Researcher: The target is a phage gp6-like head-tail connector protein from Bacillota: MTTKETVLQILESWLGYDAISDINIIEYMIDAETQHILNDINQKELPSELQHVLVYRVIGSYITTNKNKLIEADGEMASSIKMGDTEVQFKGTDKASRLQELDTALSGYGRGDLACFRRLRW

The starting design is an 87-residue minibinder: NLPPNVIVYDLNLRPKDEDFIFIMRMMLRRVKRVAAKEGTATVIIKNRGKTHTFNFSKDDSSRTIVRKLISAFSDDVDESDVDAVLQ

Predicted complex (target, then binder):
Amino acid sequence: MTTKETVLQILESWLGYDAISDINIIEYMIDAETQHILNDINQKELPSELQHVLVYRVIGSYITTNKNKLIEADGEMASSIKMGDTEVQFKGTDKASRLQELDTALSGYGRGDLACFRRLRW
Amino acid sequence: NLPPNVIVYDLNLRPKDEDFIFIMRMMLRRVKRVAAKEGTATVIIKNRGKTHTFNFSKDDSSRTIVRKLISAFSDDVDESDVDAVLQ
């Protein structure tokens, strides 16, 4: 399953949201986040161990950029979300507050994971 | 604003694209959810300069829905694609 397919499936699972019409924008976000991670770790190819970091950062970017339309959409959010060892139990009862909690949890996701793969540049 | 039973897609998709079957599966799931909740689903697919409109009920089979959705992207519906979506 490709990175964009994984992103689309997670948006459907977590938010009940069909992002198919944004597939080209999501591909752009994947490319941008990939380059951002590669620059951070000073490598030319994304280690497979960081694939989940890429996915979650793309989800965060999509939510940040599209928050208003996500709030207005009909889909129902999951009551809790697990991201590896991190769990978000939503405190808010409305969609806007839950999206903000999720956006916060995804902000800068995997910073410690990136440090494990960082190469020094000379 | 759209009625709750109306689904609109604005796409640039071809059956040969590697994500075609995945996208059809997502469409099928959404159509079934909407039809179950609202009784009917109206799907408008804008793709590559063409527009197709389909009306489904909660009683339509998944195979019928998939075949019609694929027909928005191909003049000649390949039953192997229908099978792959339903698999």

How does it sit?

Modeller: All structures and binding effects here are computed, not observed. The binder's first strand runs past target Asp18, Ile20 and Ser21. Its first helix lays Phe22, Ile23 and Met26 against a patch including target Leu8, Ile20 and Ile23, while Arg29, Arg30 and Arg33 form salt bridges with target Glu12 or Asp18.

Researcher: Binder Asp10, in the first strand, makes a backbone hydrogen bond to target Ser21, and binder Ile23 rests against target Ile20 and Ile23. Good or bad for binding: D10T with I23V?

Modeller: Very bad, as predicted, so the starting design remains the working design. Thr10 keeps the bond, but Val23 hardly reaches either isoleucine, although binder Asp19 and Phe22 pick up contacts. Lost hydrophobic packing is the likely cause, though neither substitution is isolated.

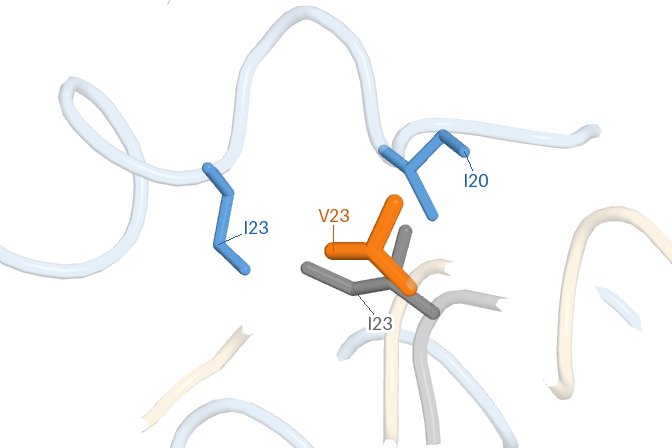
I23V beside target Ile20 and Ile23, with the old side chain gray, the new one orange and target residues blue. Dashes in these pictures mark polar contacts in a single prediction; the description keeps to bonds found in a majority of the models.

Researcher: Could D10N, at that same link to target Ser21, cost the binder some grip?

Modeller: No, the predicted grip stays about as before, and Asp10 is retained. Asparagine makes the same backbone bond, which needs no side-chain charge.

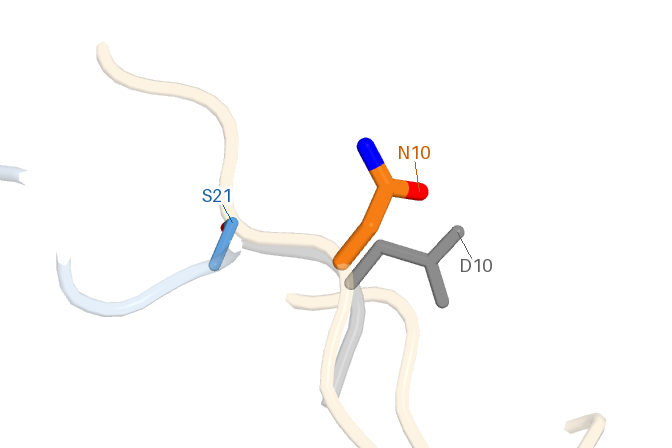
D10N beside target Ser21.

Researcher: Binder Ser62, in the second helix, has no lasting target contact. Tell me whether S62D leaves binding better or worse.

Modeller: Better, in the prediction, and it joins the working design. Asp62 makes no lasting contact either, so the interface doesn't explain the gain.

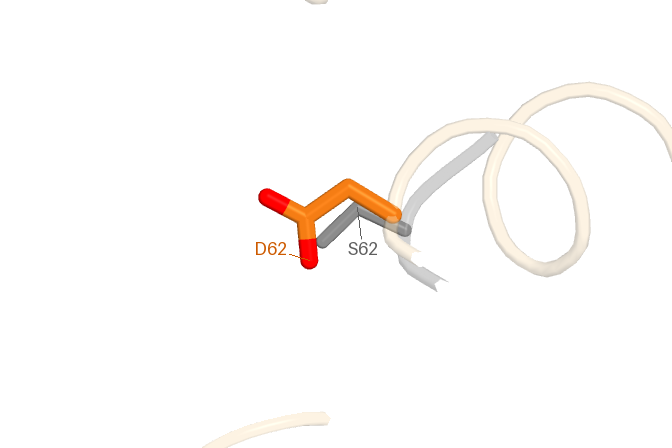
S62D, with no target residue close enough to draw.

Researcher: Binder Asp19, in a loop, forms a salt bridge with target Lys4 but lies near the like-charged Glu5. Binder Ile23 meets target Ile20 and Ile23. Gain, loss or no change from D19E with I23F?

Modeller: A large predicted loss, so both are dropped. Glu19 keeps the salt bridge but no longer nestles against Lys4. Phe23 touches both isoleucines and adds target Leu8. The ring may be too bulky, but the blame could lie with either substitution.

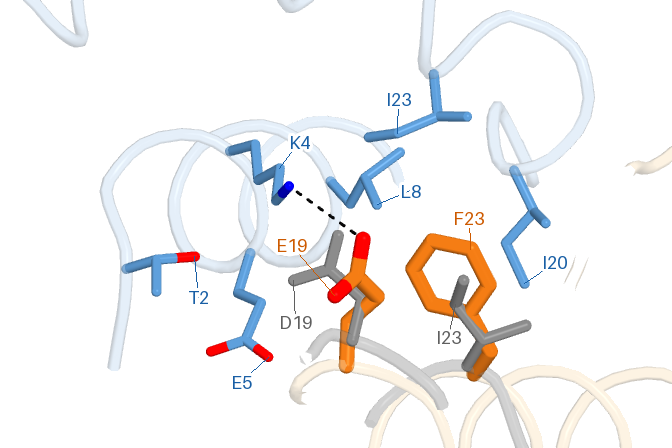
D19E and I23F among target Thr2, Lys4, Glu5, Leu8, Ile20 and Ile23.

Researcher: Back to binder Asp19, near target Lys4 and Glu5. Is D19S good or bad for binding?

Modeller: Good, by the prediction, and it is carried forward. Ser19 touches and hydrogen-bonds to target Glu5, and binder Met27 now meets target Ile20. Replacing repulsion with a hydrogen bond probably outweighs losing the salt bridge.

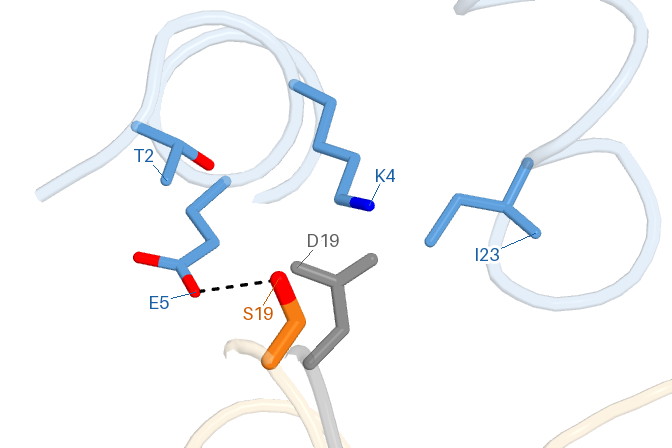
D19S among target Thr2, Lys4, Glu5 and Ile23.

Researcher: Binder Asp10 still bonds to target Ser21. Could D10N loosen the grip of this working design?

Modeller: No, the modelled grip is about the same, and Asp10 stays. The backbone bond again survives.

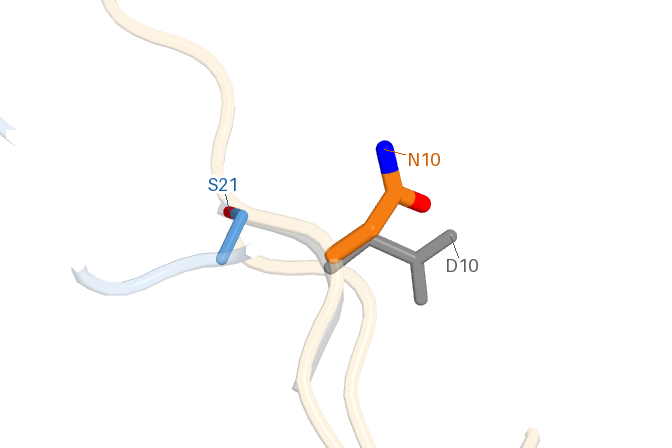
D10N next to target Ser21.

Researcher: Binder Ile23 lies against target Ile20 and Ile23, and Arg33, further along the helix, pairs with target Glu12. Tell me whether I23V with R33L binds better or worse than the working design.

Modeller: Far worse, it is predicted, so neither is kept. Val23 only grazes the isoleucines, and Leu33 cannot form a salt bridge. Binder Arg30 also loses target Asp18, while binder Glu18 gains target Lys4. Thinner packing and lost charge pairs may both contribute.

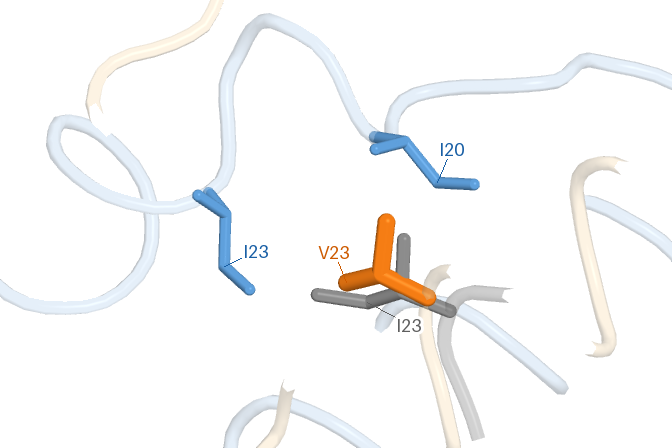
I23V beside target Ile20 and Ile23.

Researcher: Gain, loss or no change from D10W, where the binder's backbone meets target Ser21?

Modeller: No real change in predicted binding, so Asp10 remains. Even tryptophan preserves the bond, suggesting that this side chain matters little.

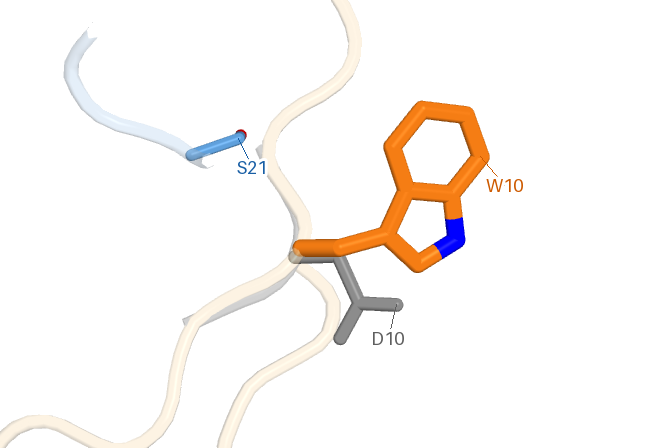
D10W beside target Ser21.

Researcher: Binder Ser19 hydrogen-bonds to target Glu5. Good or bad for binding: S19G?

Modeller: Bad, in the model, and Ser19 stays. Glycine has no hydroxyl to offer and scarcely meets Glu5. This suggests that serine contributes more than the removal of a negative charge.

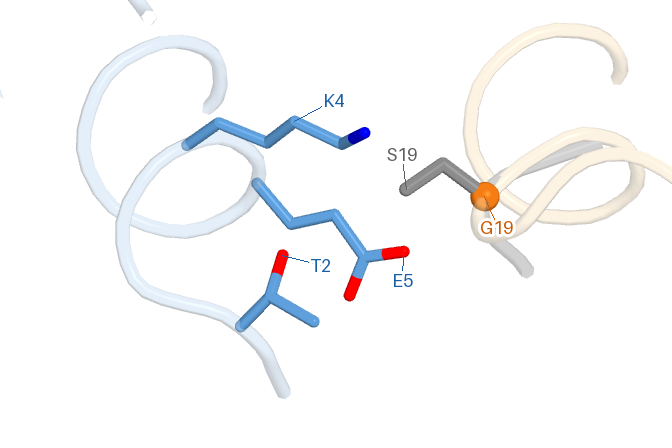
S19G near target Thr2, Lys4 and Glu5.

Researcher: Binder Val8, in the first strand, brushes target Ser21, and Phe22 covers target Met1, Glu5 and Leu8. Could V8I with F22M cost some grip?

Modeller: Yes, the predicted grip loosens, and both are set aside. Ile8 remains marginal, while Met22 keeps Glu5 and Leu8 but loses Met1. A flexible chain probably covers this surface less well than a ring, though V8I may share the blame.

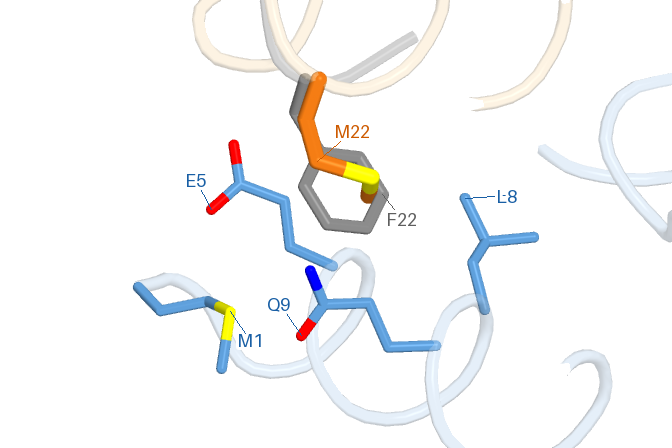
F22M among target Met1, Glu5, Leu8 and Gln9.

Researcher: Binder Ser19 bonds to target Glu5, and Phe22 touches it along with Met1 and Leu8. Tell me whether S19K with F22L leaves binding better or worse.

Modeller: Far worse, by the prediction, so the working design stands. No reliable bound arrangement emerges, so the new contacts are unknown. Lysine might be repelled by target Lys4, and leucine offers less surface, but both ideas are speculative.

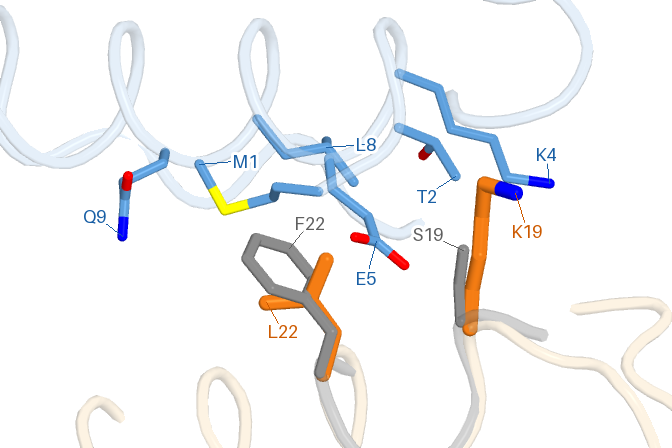
F22L and S19K laid onto the earlier design's pose, near target Met1, Thr2, Lys4, Glu5, Leu8 and Gln9.

Researcher: Neither binder Ile21, in the first helix, nor Asp76, in a loop, keeps contact with the target. Gain, loss or no change from I21P with D76K?

Modeller: Essentially no predicted change, and neither is adopted. Both positions stay off the interface. Proline often disrupts helices, but may be tolerated this near the start of one.

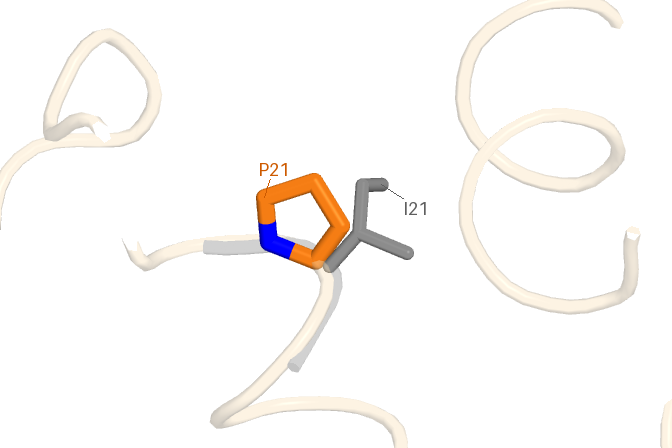
I21P, with no target residue close enough to draw.

Researcher: Binder Tyr9, in the first strand, hydrogen-bonds to target Asp18 and leans on Asp18 and Ile20. Phe22 covers target Met1, Glu5 and Leu8. Is Y9H with F22I good or bad?

Modeller: Bad for predicted binding, so both are discarded. His9 keeps the hydrogen bond and Ile20 but lies less snugly against Asp18. Ile22 keeps Glu5 and trades Met1 and Leu8 for target Gln9. Either smaller side chain could be responsible.

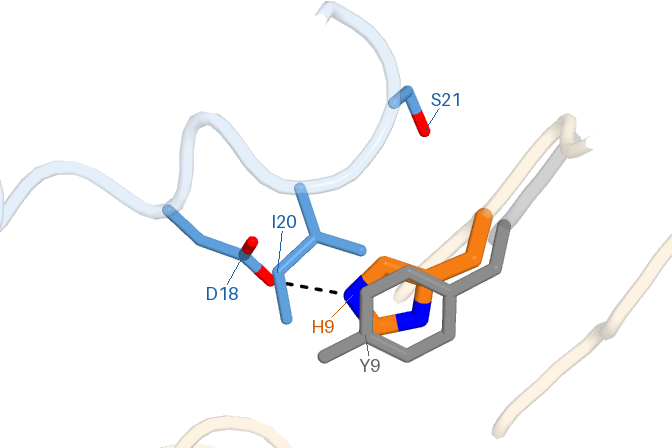
Y9H near target Asp18, Ile20 and Ser21.

Researcher: Could Y9M alone, replacing the tyrosine against target Asp18 and Ile20, cost some grip?

Modeller: Yes, the computed grip loosens greatly, and Tyr9 stays. Met9 loses both partners and merely skims target Ser21. The site seems to need a ring that also donates a hydrogen bond, which would explain why histidine preserves more of the contacts.

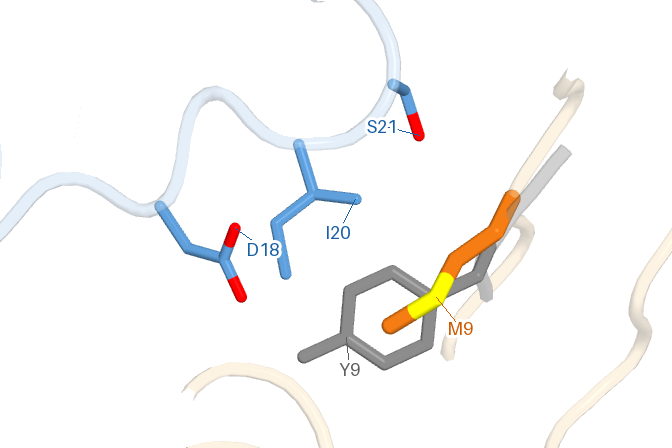
Y9M near target Asp18, Ile20 and Ser21.

Researcher: Binder Leu11, in the first strand, sits against target Ile20 and Ser21. Asn47, in the second strand, has no lasting target contact. Tell me whether L11V with N47S binds better or worse.

Modeller: Better, as modelled, and both enter the working design. Val11 only lightly touches target Ile20, Ser21 and Ile23, and Ser47 stays off the interface. The contacts don't explain the gain, and neither substitution can be credited alone.

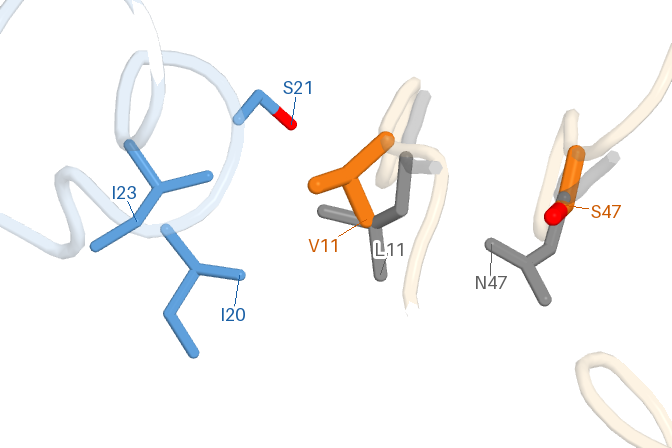
L11V and N47S, with target Ile20, Ser21 and Ile23.

Researcher: Binder Met27, in the first helix, touches target Ile20. Gain, loss or no change from M27Y?

Modeller: A large predicted loss, so Met27 stays. Tyr27 still meets Ile20, but binder Tyr9 loses its packing against target Asp18 and Ile20, and the backbone bond from Asp10 to target Ser21 disappears. The bulky ring probably pushes the strand away.

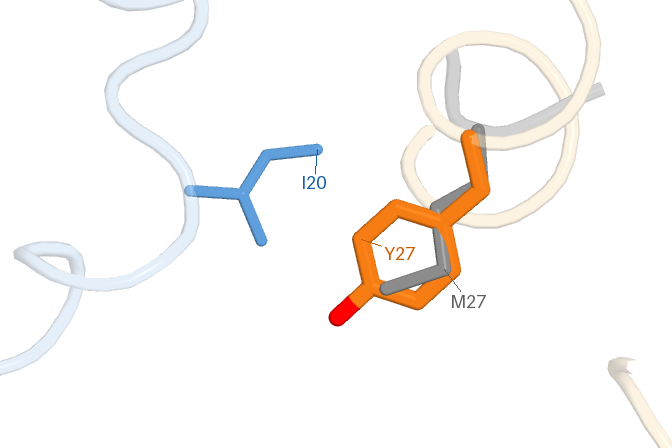
M27Y beside target Ile20.

Researcher: Which design is best overall?

Modeller: The one carrying L11V, D19S, N47S and S62D, predicted to bind far better than the start, with a confidently modelled interface: NLPPNVIVYDVNLRPKDESFIFIMRMMLRRVKRVAAKEGTATVIIKSRGKTHTFNFSKDDSDRTIVRKLISAFSDDVDESDVDAVLQ

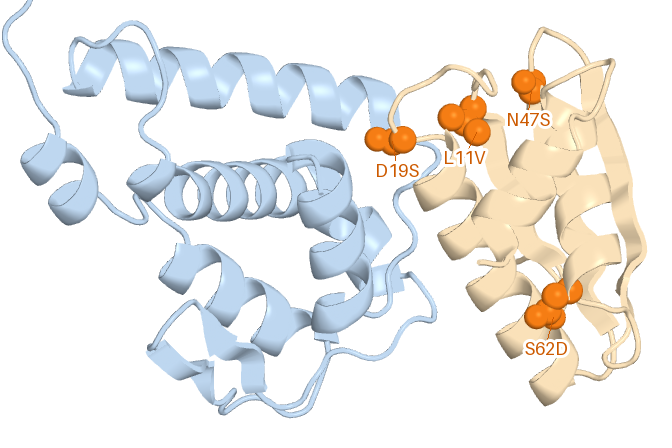
The final complex, with the target pale blue, the binder pale orange and side chains that differ from the start as orange spheres.

Researcher: What does this target want from a binder?

Modeller: The predictions favor hydrophobic cover for target Leu8 and Ile20, edged with polar contacts. The binder's helix supplies that cover through aromatic Phe22, medium-sized Ile23, and flexible Met26 and Met27. On the strand, they favor tyrosine at 9 against target Asp18 and Ile20, while position 10 bonds to target Ser21 through its backbone and accepts varied side chains. Position 19 suits a small, neutral hydrogen-bond donor facing target Glu5. Binder Arg29 and Arg30 pair with target Glu12 and Asp18, though neither is varied here.

They argue against methionine at 9, glycine or an acid at 19, and a bulky ring at 27. Replacing Phe22 or resizing Ile23 also looks unfavorable, although that evidence comes only from paired substitutions.